# Designing a minibinder against anhydro-N-acetylmuramic acid kinase

This site on anhydro-N-acetylmuramic acid kinase from Eubacteriales mixes aromatic and aliphatic side chains with charged ones, many of them acidic. The chemical problem is to cover the greasy surface while leaving the polar groups either water or a suitable partner.

Target: MTKRLLIREITPDDVDALYRIYGDERVTRYIPGLQKDPEEERRLTKAYIESAYAFYGFGLWVVLERSTGRLIGRVGLTPRQMGDCCVLELGYVIDAGCWRQGYAAEACEAAIRYAREELDCGELNAFIRVGNTASIALAEKLGFRYFDRWEQDGFQFVWYVKDLCDTLYNME

Starting binder, 81 residues: GKTAEEILEERLKKMEEGLKKFLKLKEEIIERFKKENGDDEEELKKNKAGIGVYEIIFKPAPEMIPFVLRLIEKKLEREKQ

Predicted structure:
Amino acid sequence: MTKRLLIREITPDDVDALYRIYGDERVTRYIPGLQKDPEEERRLTKAYIESAYAFYGFGLWVVLERSTGRLIGRVGLTPRQMGDCCVLELGYVIDAGCWRQGYAAEACEAAIRYAREELDCGELNAFIRVGNTASIALAEKLGFRYFDRWEQDGFQFVWYVKDLCDTLYNME
Amino acid sequence: GKTAEEILEERLKKMEEGLKKFLKLKEEIIERFKKENGDDEEELKKNKAGIGVYEIIFKPAPEMIPFVLRLIEKKLEREKQ
């Protein structure tokens, strides 16, 4: 799928590897964690596979490092209800041990390309917890621009938007 | 072969069935969480956030219906070529 990454749909067998990634508090500081019981997480994952992928044809995929076959994260596109409208959200998580190697950018660029080319989507959205400066910096690098603040369930977010019809500048 | 509308109807029917199963699973997970952590509202909020990632998908917004139909139509057109 990319130079260094394989991006594919999750399977229930992938769930155990996610616990290594989400077990690092640096990863879960700004995003929801997994269920304490891995069997509950596998059941939720199975429900997701049978519904999200089956209905939409896209979703939150797993990211594998091609050279090792190691699962190092997730990236994908999720419908998100925003009051009376629905937007498409870009989301990702990368194993903390793999940070600062450009993997998050590489995975997100693949998901953005998919949204543009396969979904004919005109914009993508990112909802980033206030204080998550690394994710904010990545969003800006990818051409997302600050749009507004958003509060949900007591958590404060910054809302970034990328226009997928804009071809004036390269992201790098 | 099937029309895009027929495919969409099949997907919606499966999603409705999946929603019923999901809601039962959600109830079980929340019930067990409460037994382990009591009525700690902050911890329950975090647990629900993790479940909420999945729940949003089972209740497609009205705008997603024509969007998914368009994706099905696009795939069918590619298969004709």
């Amino acid at each position: 799928m990319t130079k260094r990454l394989l991006i594919r749909e999750i399977t229930p067998d992938d769930v155990d590897a996610l616990y290594r990634i989400y077990g690092d508090e640096r990863v879960t500081r700004y995003i929801p964690g997994l269920q304490k019981d891995p069997e509950e997480e596998r059941r939720l994952t199975k429900a997701y596979i049978e519904s999200a992928y089956a209905f939409y044809g896209f979703g939150l995929w797993v990211v594998l490092e091609r050279s090792t076959g190691r699962l190092i994260g997730r990236v994908g596109l999720t419908p998100r209800q925003m009051g009376d409208c629905c937007v498409l959200e870009l989301g990702y998580v990368i194993d903390a041990g793999c940070w600062r190697q450009g993997y998050a950018a590489e995975a997100c660029e693949a998901a953005i390309r998919y949204a543009r080319e396969e979904l004919d989507c005109g914009e993508l959205n990112a909802f980033i917890r206030v204080g998550n400066t690394a994710s904010i910096a990545l969003a800006e690098k990818l051409g997302f621009r600050y749009f507004d603040r958003w509060e949900q369930d007591g958590f404060q977010f910054v809302w970034y938007v990328k226009d997928l019809c804009d071809t004036l500048y390269n992201m790098e | 072969g099937k029309t895009a509308e027929e495919i969409l109807e099949e997907r919606l029917k499966k999603m409705e069935e999946g929603l019923k199963k999901f809601l039962k699973l959600k109830e079980e997970i929340i019930e067990r969480f409460k037994k382990e952590n009591g009525d700690d509202e902050e911890e329950l909020k975090k647990n629900k956030a993790g479940i909420g990632v999945y729940e949003i998908i089972f209740k497609p917004a009205p705008e997603m219906i024509p969007f998914v139909l368009r994706l099905i139509e696009k795939k069918l057109e590619r298969e004709k070529q």

Every effect comes from comparing modelled interfaces, so structures and outcomes alike are computed, not measured. Each variant is built on and judged against the reference, the best design so far. Replacements are always in the binder.

## Gly18 to Asn

Checked in silico, Gly18 to Asn looks like a predicted upgrade. Glycine, in helix 1, only grazes target Ser51. The asparagine amide hydrogen-bonds to that serine and to the backbone of target Glu50, which probably explains the gain. Binder Arg32 also picks up a salt bridge to target Asp37. This variant becomes the reference.

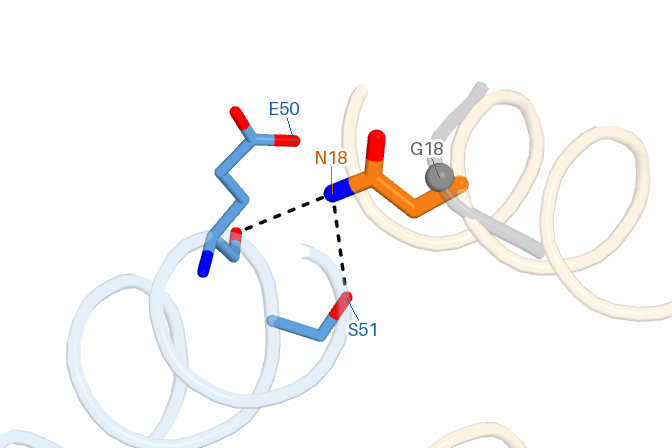
Gly18 to Asn beside target Glu50 and Ser51, with the old residue gray, the new one orange and target residues blue. Dashes in these pictures mark polar contacts in a single prediction; the text counts only contacts that most of the models share.

## Asn47 to Tyr, Glu63 to Ile

Once Asn47 to Tyr and Glu63 to Ile are in helix 2, predicted affinity is lower. Tyr47 trades a hydrogen bond to target Gln35 for one to Glu40, and lies against Gln35 and Lys36. Ile63 keeps target Cys86 but loses Cys85. Elsewhere, binder Ile57 loses its backbone hydrogen bond to target Tyr56, which may contribute. Neither replacement can be blamed alone, and both are dropped.

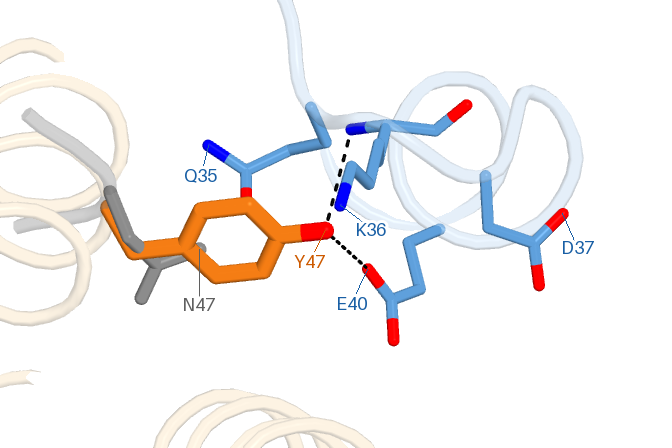
Asn47 to Tyr with target Gln35, Lys36, Asp37 and Glu40.

## Asn18 to Met, Arg32 to Ala, Glu43 to Pro

The predicted binding outcome for Asn18 to Met, Arg32 to Ala and Glu43 to Pro is a large loss. No reliable bound arrangement emerges, so explanations are inferences. Methionine cannot reproduce the amide's hydrogen bonds, alanine cannot pair with target Asp37 and Glu40, and proline may disturb helix 2. The reference stays.

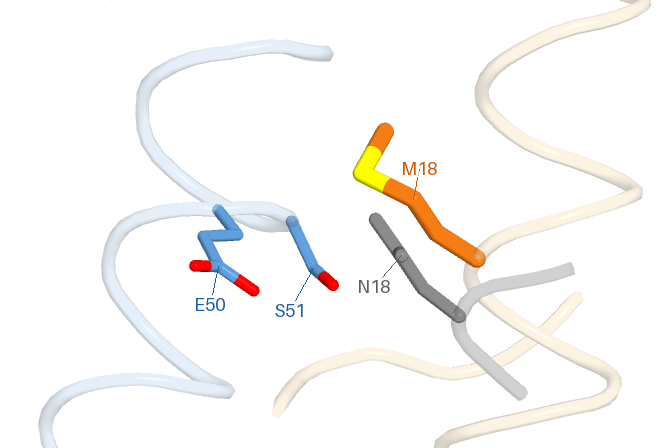
Asn18 to Met, overlaid on the reference pose, near target Glu50 and Ser51.

## Leu12 to Thr

Modelled, Leu12 to Thr looks like a large downgrade and is discarded. Leucine in helix 1 rests against target Phe55, whereas the variant cannot be placed with confidence. A shorter, more polar side chain probably covers that ring poorly.

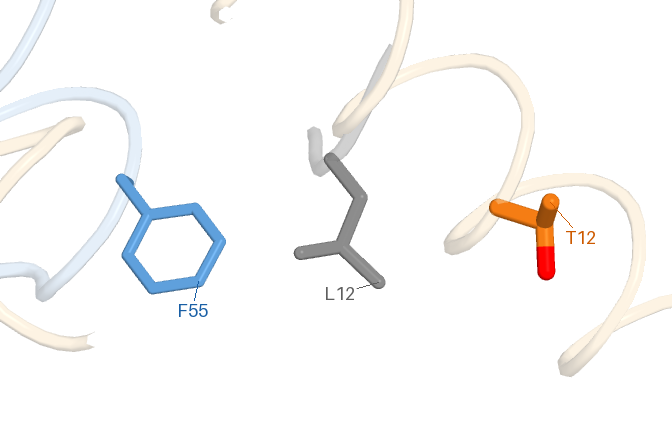
Leu12 to Thr, overlaid on the reference pose, beside target Phe55.

## Arg78 to Lys

With Arg78 to Lys in the sequence, expected affinity is about unchanged. Either side chain reaches from helix 2 to form a salt bridge with target Glu118, so the guanidinium group seems unnecessary. The reference keeps arginine.

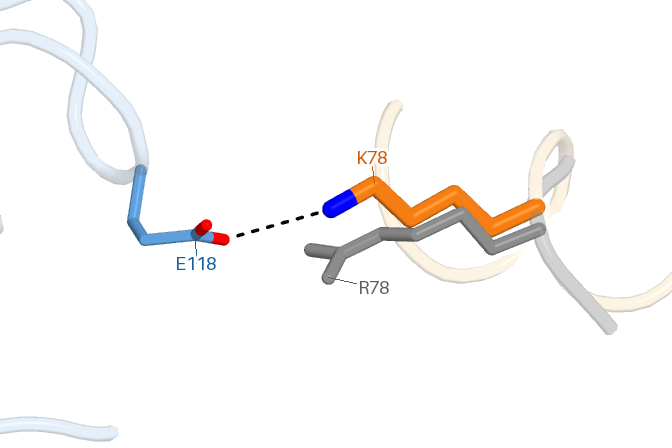
Arg78 to Lys beside target Glu118.

## Leu12 to Ala, Phe67 to Tyr

Against the reference, the computed outcome for Leu12 to Ala with Phe67 to Tyr is a large loss, and the pose is uncertain. Alanine offers target Phe55 much less surface, while tyrosine adds a hydroxyl where Phe67 meets the target's nonpolar Phe58 and Leu119. The threonine result makes position 12 a suspect without clearing Tyr67. Neither is kept.

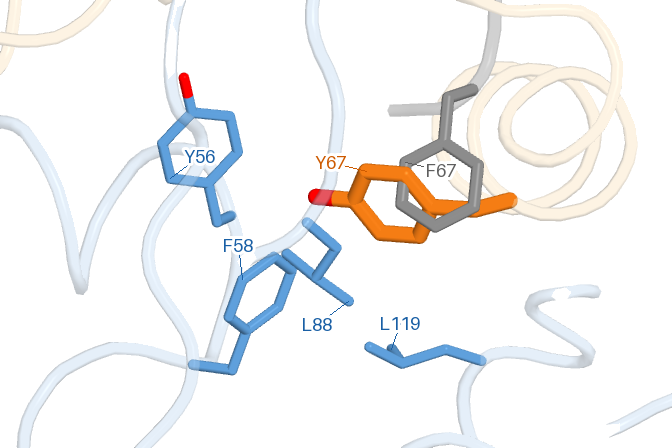
Phe67 to Tyr among target Tyr56, Phe58, Leu88 and Leu119.

## Tyr54 to Thr, Met64 to Tyr

In the prediction, Tyr54 to Thr with Met64 to Tyr looks like a major downgrade. In the reference, binder Tyr54 hydrogen-bonds to target Glu41 and contacts Leu44 and Tyr48, while binder Met64 nestles among target Tyr56, Pro79 and Cys86. Both helix 2 sites change together and no dependable pose results, leaving the cause open. The reference stands.

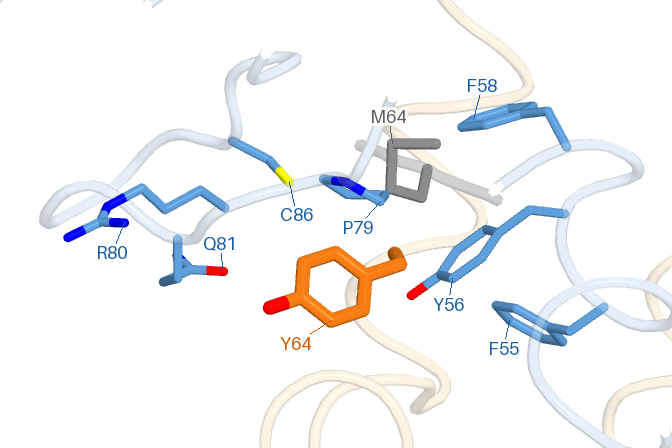
Met64 to Tyr with target residues including Tyr56, Pro79 and Cys86.

## Leu25 to Lys, Glu28 to Lys, Met64 to Val

Once Leu25 to Lys, Glu28 to Lys and Met64 to Val are in, predicted affinity is far lower. Position 25 gives up its packing against target Arg43 and Leu44, and position 28 its salt bridge to Arg43, whose positive charge plausibly repels both lysines. The shorter Val64 also loses target Pro79. None carries forward.

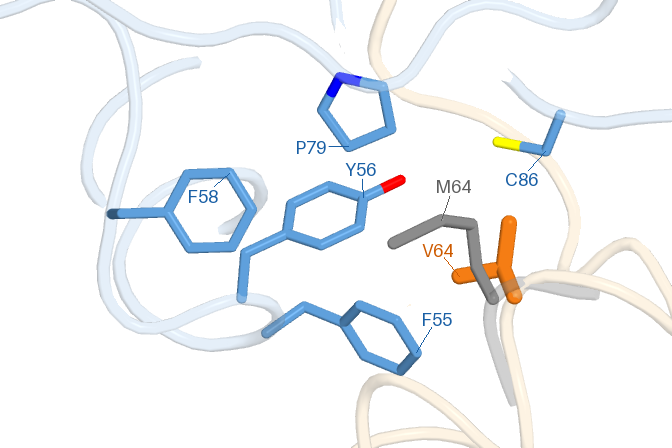
Met64 to Val with target Phe55, Tyr56, Phe58, Pro79 and Cys86.

## Asn47 to Ile, Ile57 to Val

The modelled binding outcome for Asn47 to Ile with Ile57 to Val is a gain. Ile47 hydrogen-bonds to target Gln35 through its backbone, so that link needs no side-chain amide. Val57 retains target Tyr48, Ala52 and the backbone bond to Tyr56, but loses Ser51. These contacts don't explain the improvement. Both replacements join the reference.

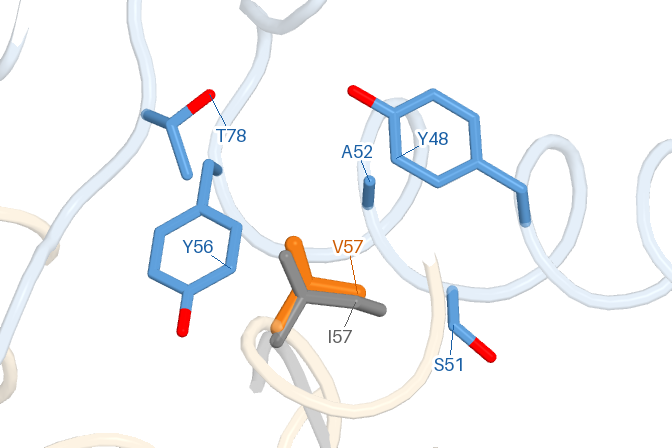
Ile57 to Val among target Tyr48, Ser51, Ala52 and Tyr56.

## Glu28 to Phe, Ala49 to Gly

Checked computationally, Glu28 to Phe with Ala49 to Gly looks like a steep downgrade, with no trustworthy pose. Phenylalanine cannot form the salt bridge to target Arg43. Glycine removes the methyl group by target Pro32 and may loosen helix 2. Either could matter, and both are dropped.

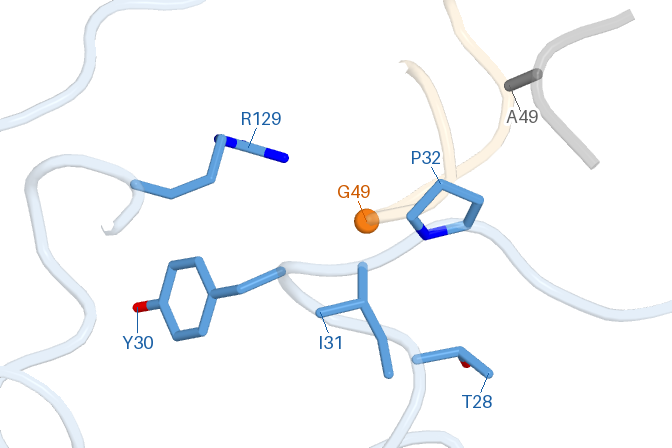
Ala49 to Gly, overlaid on the reference pose, near target Tyr30, Ile31 and Pro32.

## Met64 to Phe

Once Met64 to Phe is in the sequence, predicted affinity is about the same. The ring keeps methionine's partners and adds target Phe58, Val87 and Leu88. Binder Ile56 and Glu63 rearrange their contacts, perhaps offsetting the extra packing. Methionine stays.

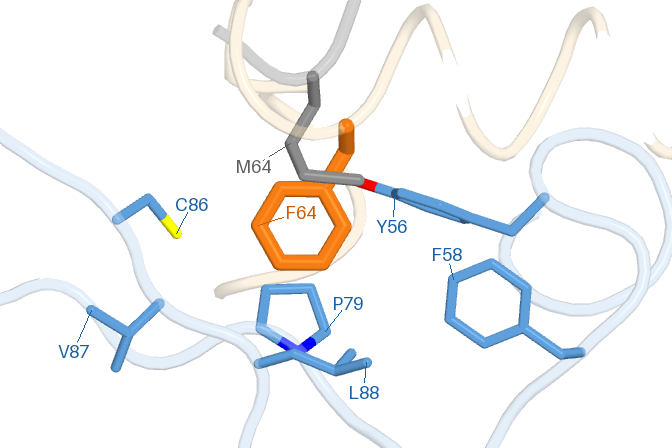
Met64 to Phe among target Tyr56, Phe58, Pro79, Cys86, Val87 and Leu88.

## Leu12 to Ile

The expected binding outcome for Leu12 to Ile is a wash, so leucine remains. Isoleucine still covers target Phe55. It is beta-branched like threonine, which suggests that threonine's problem is size or polarity more than branching.

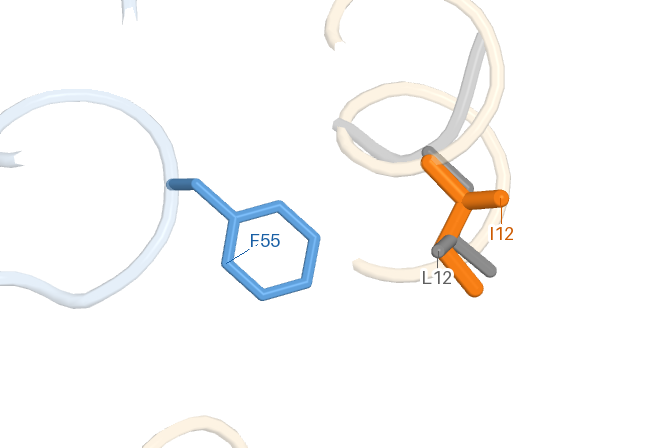
Leu12 to Ile beside target Phe55.

## Phe58 to Tyr, Glu63 to Tyr, Ile65 to Lys

Modelled together, Phe58 to Tyr, Glu63 to Tyr and Ile65 to Lys look like an upgrade. All sit in helix 2. Tyr63 hydrogen-bonds to target Gln81 and lies against Gln81, Asp84 and Cys86, where glutamate meets Cys85 and Cys86. Binder Tyr58 keeps target Ser51 but loses Ala47, and binder Lys65 has no stable partner where isoleucine brushes target Phe55.

Binder Pro60 also shifts onto target Pro79 and Arg80, while binder Asn18 loses its bond to target Ser51. Tyr63 is a plausible contributor, but nothing isolates it. All three carry forward.

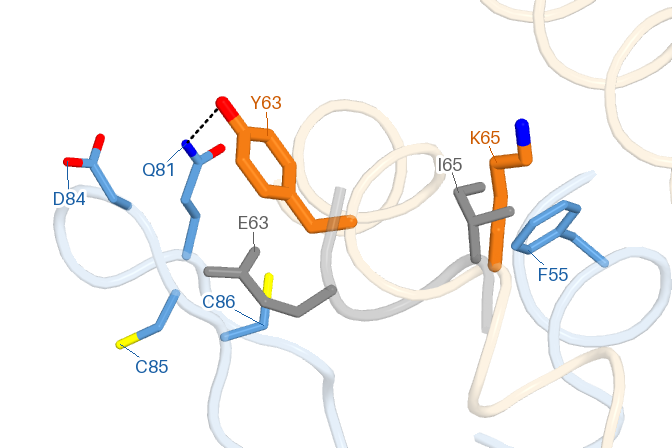
Glu63 to Tyr and Ile65 to Lys with target Phe55, Gln81, Asp84, Cys85 and Cys86.

## Tyr54 to Thr

With Tyr54 to Thr alone, computed affinity is essentially unchanged. Threonine loses target Glu41 but hydrogen-bonds to the target's Leu44 backbone and contacts Ala47 and Tyr48, apparently compensating. That casts suspicion on Met64 to Tyr in the earlier pair, although the surrounding sequence now differs. Tyr54 stays.

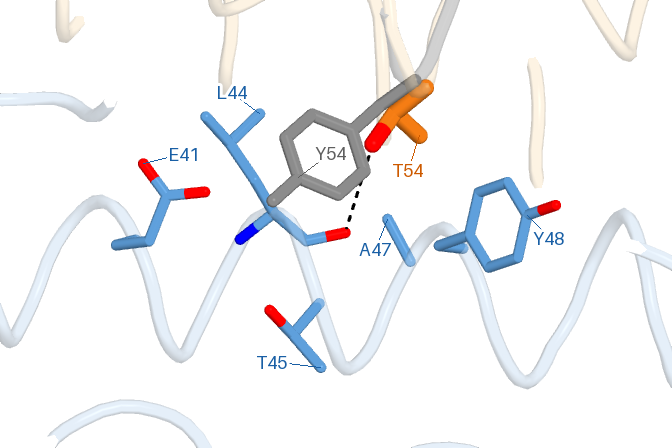
Tyr54 to Thr with target Glu41, Leu44, Ala47 and Tyr48.

## Ala61 to Tyr

Relative to the reference, the predicted outcome for Ala61 to Tyr is a large loss. Alanine in helix 2 sits against target Phe55, and its backbone hydrogen-bonds to target Tyr56. Tyrosine only skims Tyr56, and contacts disappear on both helices, suggesting that the ring is too bulky here. Alanine is retained.

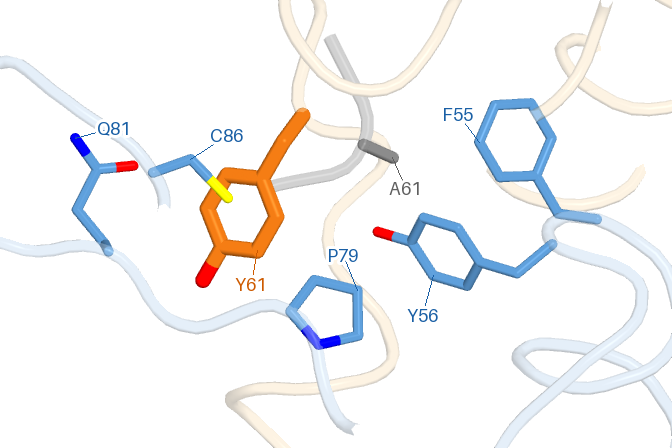
Ala61 to Tyr near target Phe55, Tyr56, Pro79, Gln81 and Cys86.

## Glu43 to Gln, Val68 to Ser

Checked in silico, Glu43 to Gln with Val68 to Ser looks like a large predicted downgrade. Position 43 loses only a marginal contact with target Lys36. Val68 packs against target Phe55 and Tyr56, which serine hardly reaches, and binder Val57 and Tyr58 lose packing too. Lost hydrophobic cover is the likelier cause, though it is not tested separately. Neither is kept.

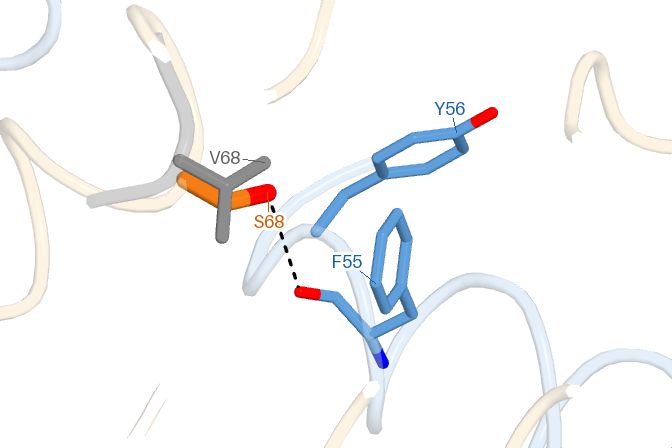
Val68 to Ser beside target Phe55 and Tyr56.

## What the predictions favor

The best design carries Gly18 to Asn, Asn47 to Ile, Ile57 to Val, Phe58 to Tyr, Glu63 to Tyr and Ile65 to Lys. It is predicted to be far better than the start, with a confidently modelled interface.

Final sequence: GKTAEEILEERLKKMEENLKKFLKLKEEIIERFKKENGDDEEELKKIKAGIGVYEIVYKPAPYMKPFVLRLIEKKLEREKQ

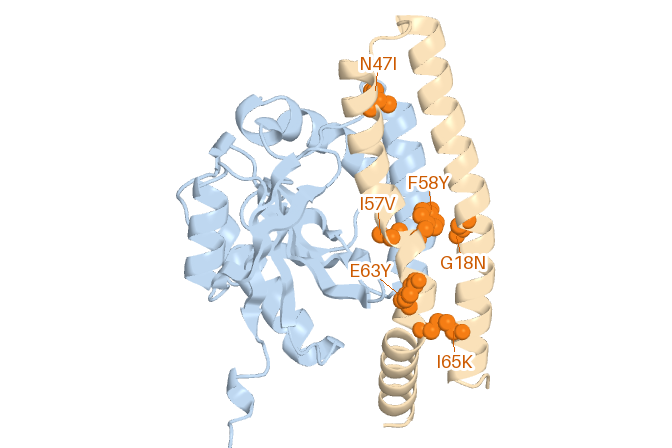
The final complex, with the target pale blue, the binder pale orange and the replaced side chains as orange spheres.

The predictions favor hydrophobic cover over target Phe55 and Tyr56: leucine or isoleucine at binder position 12, a small residue at 61, methionine or phenylalanine at 64 and probably valine at 68. Around that patch they favor matched polar partners: Asn18 for the target's Glu50 backbone, Glu28 for target Arg43, Arg32 for target Asp37 and Glu40, and arginine or lysine at 78 for target Glu118. Ile47 with Val57, and Tyr58 with Tyr63 and Lys65, are supported only as sets.

The clearest things to avoid are a small polar residue at 12 and a bulky ring at 61. Combined replacements also argue, less firmly, against serine at 68, tyrosine at 64 and positive charge facing target Arg43.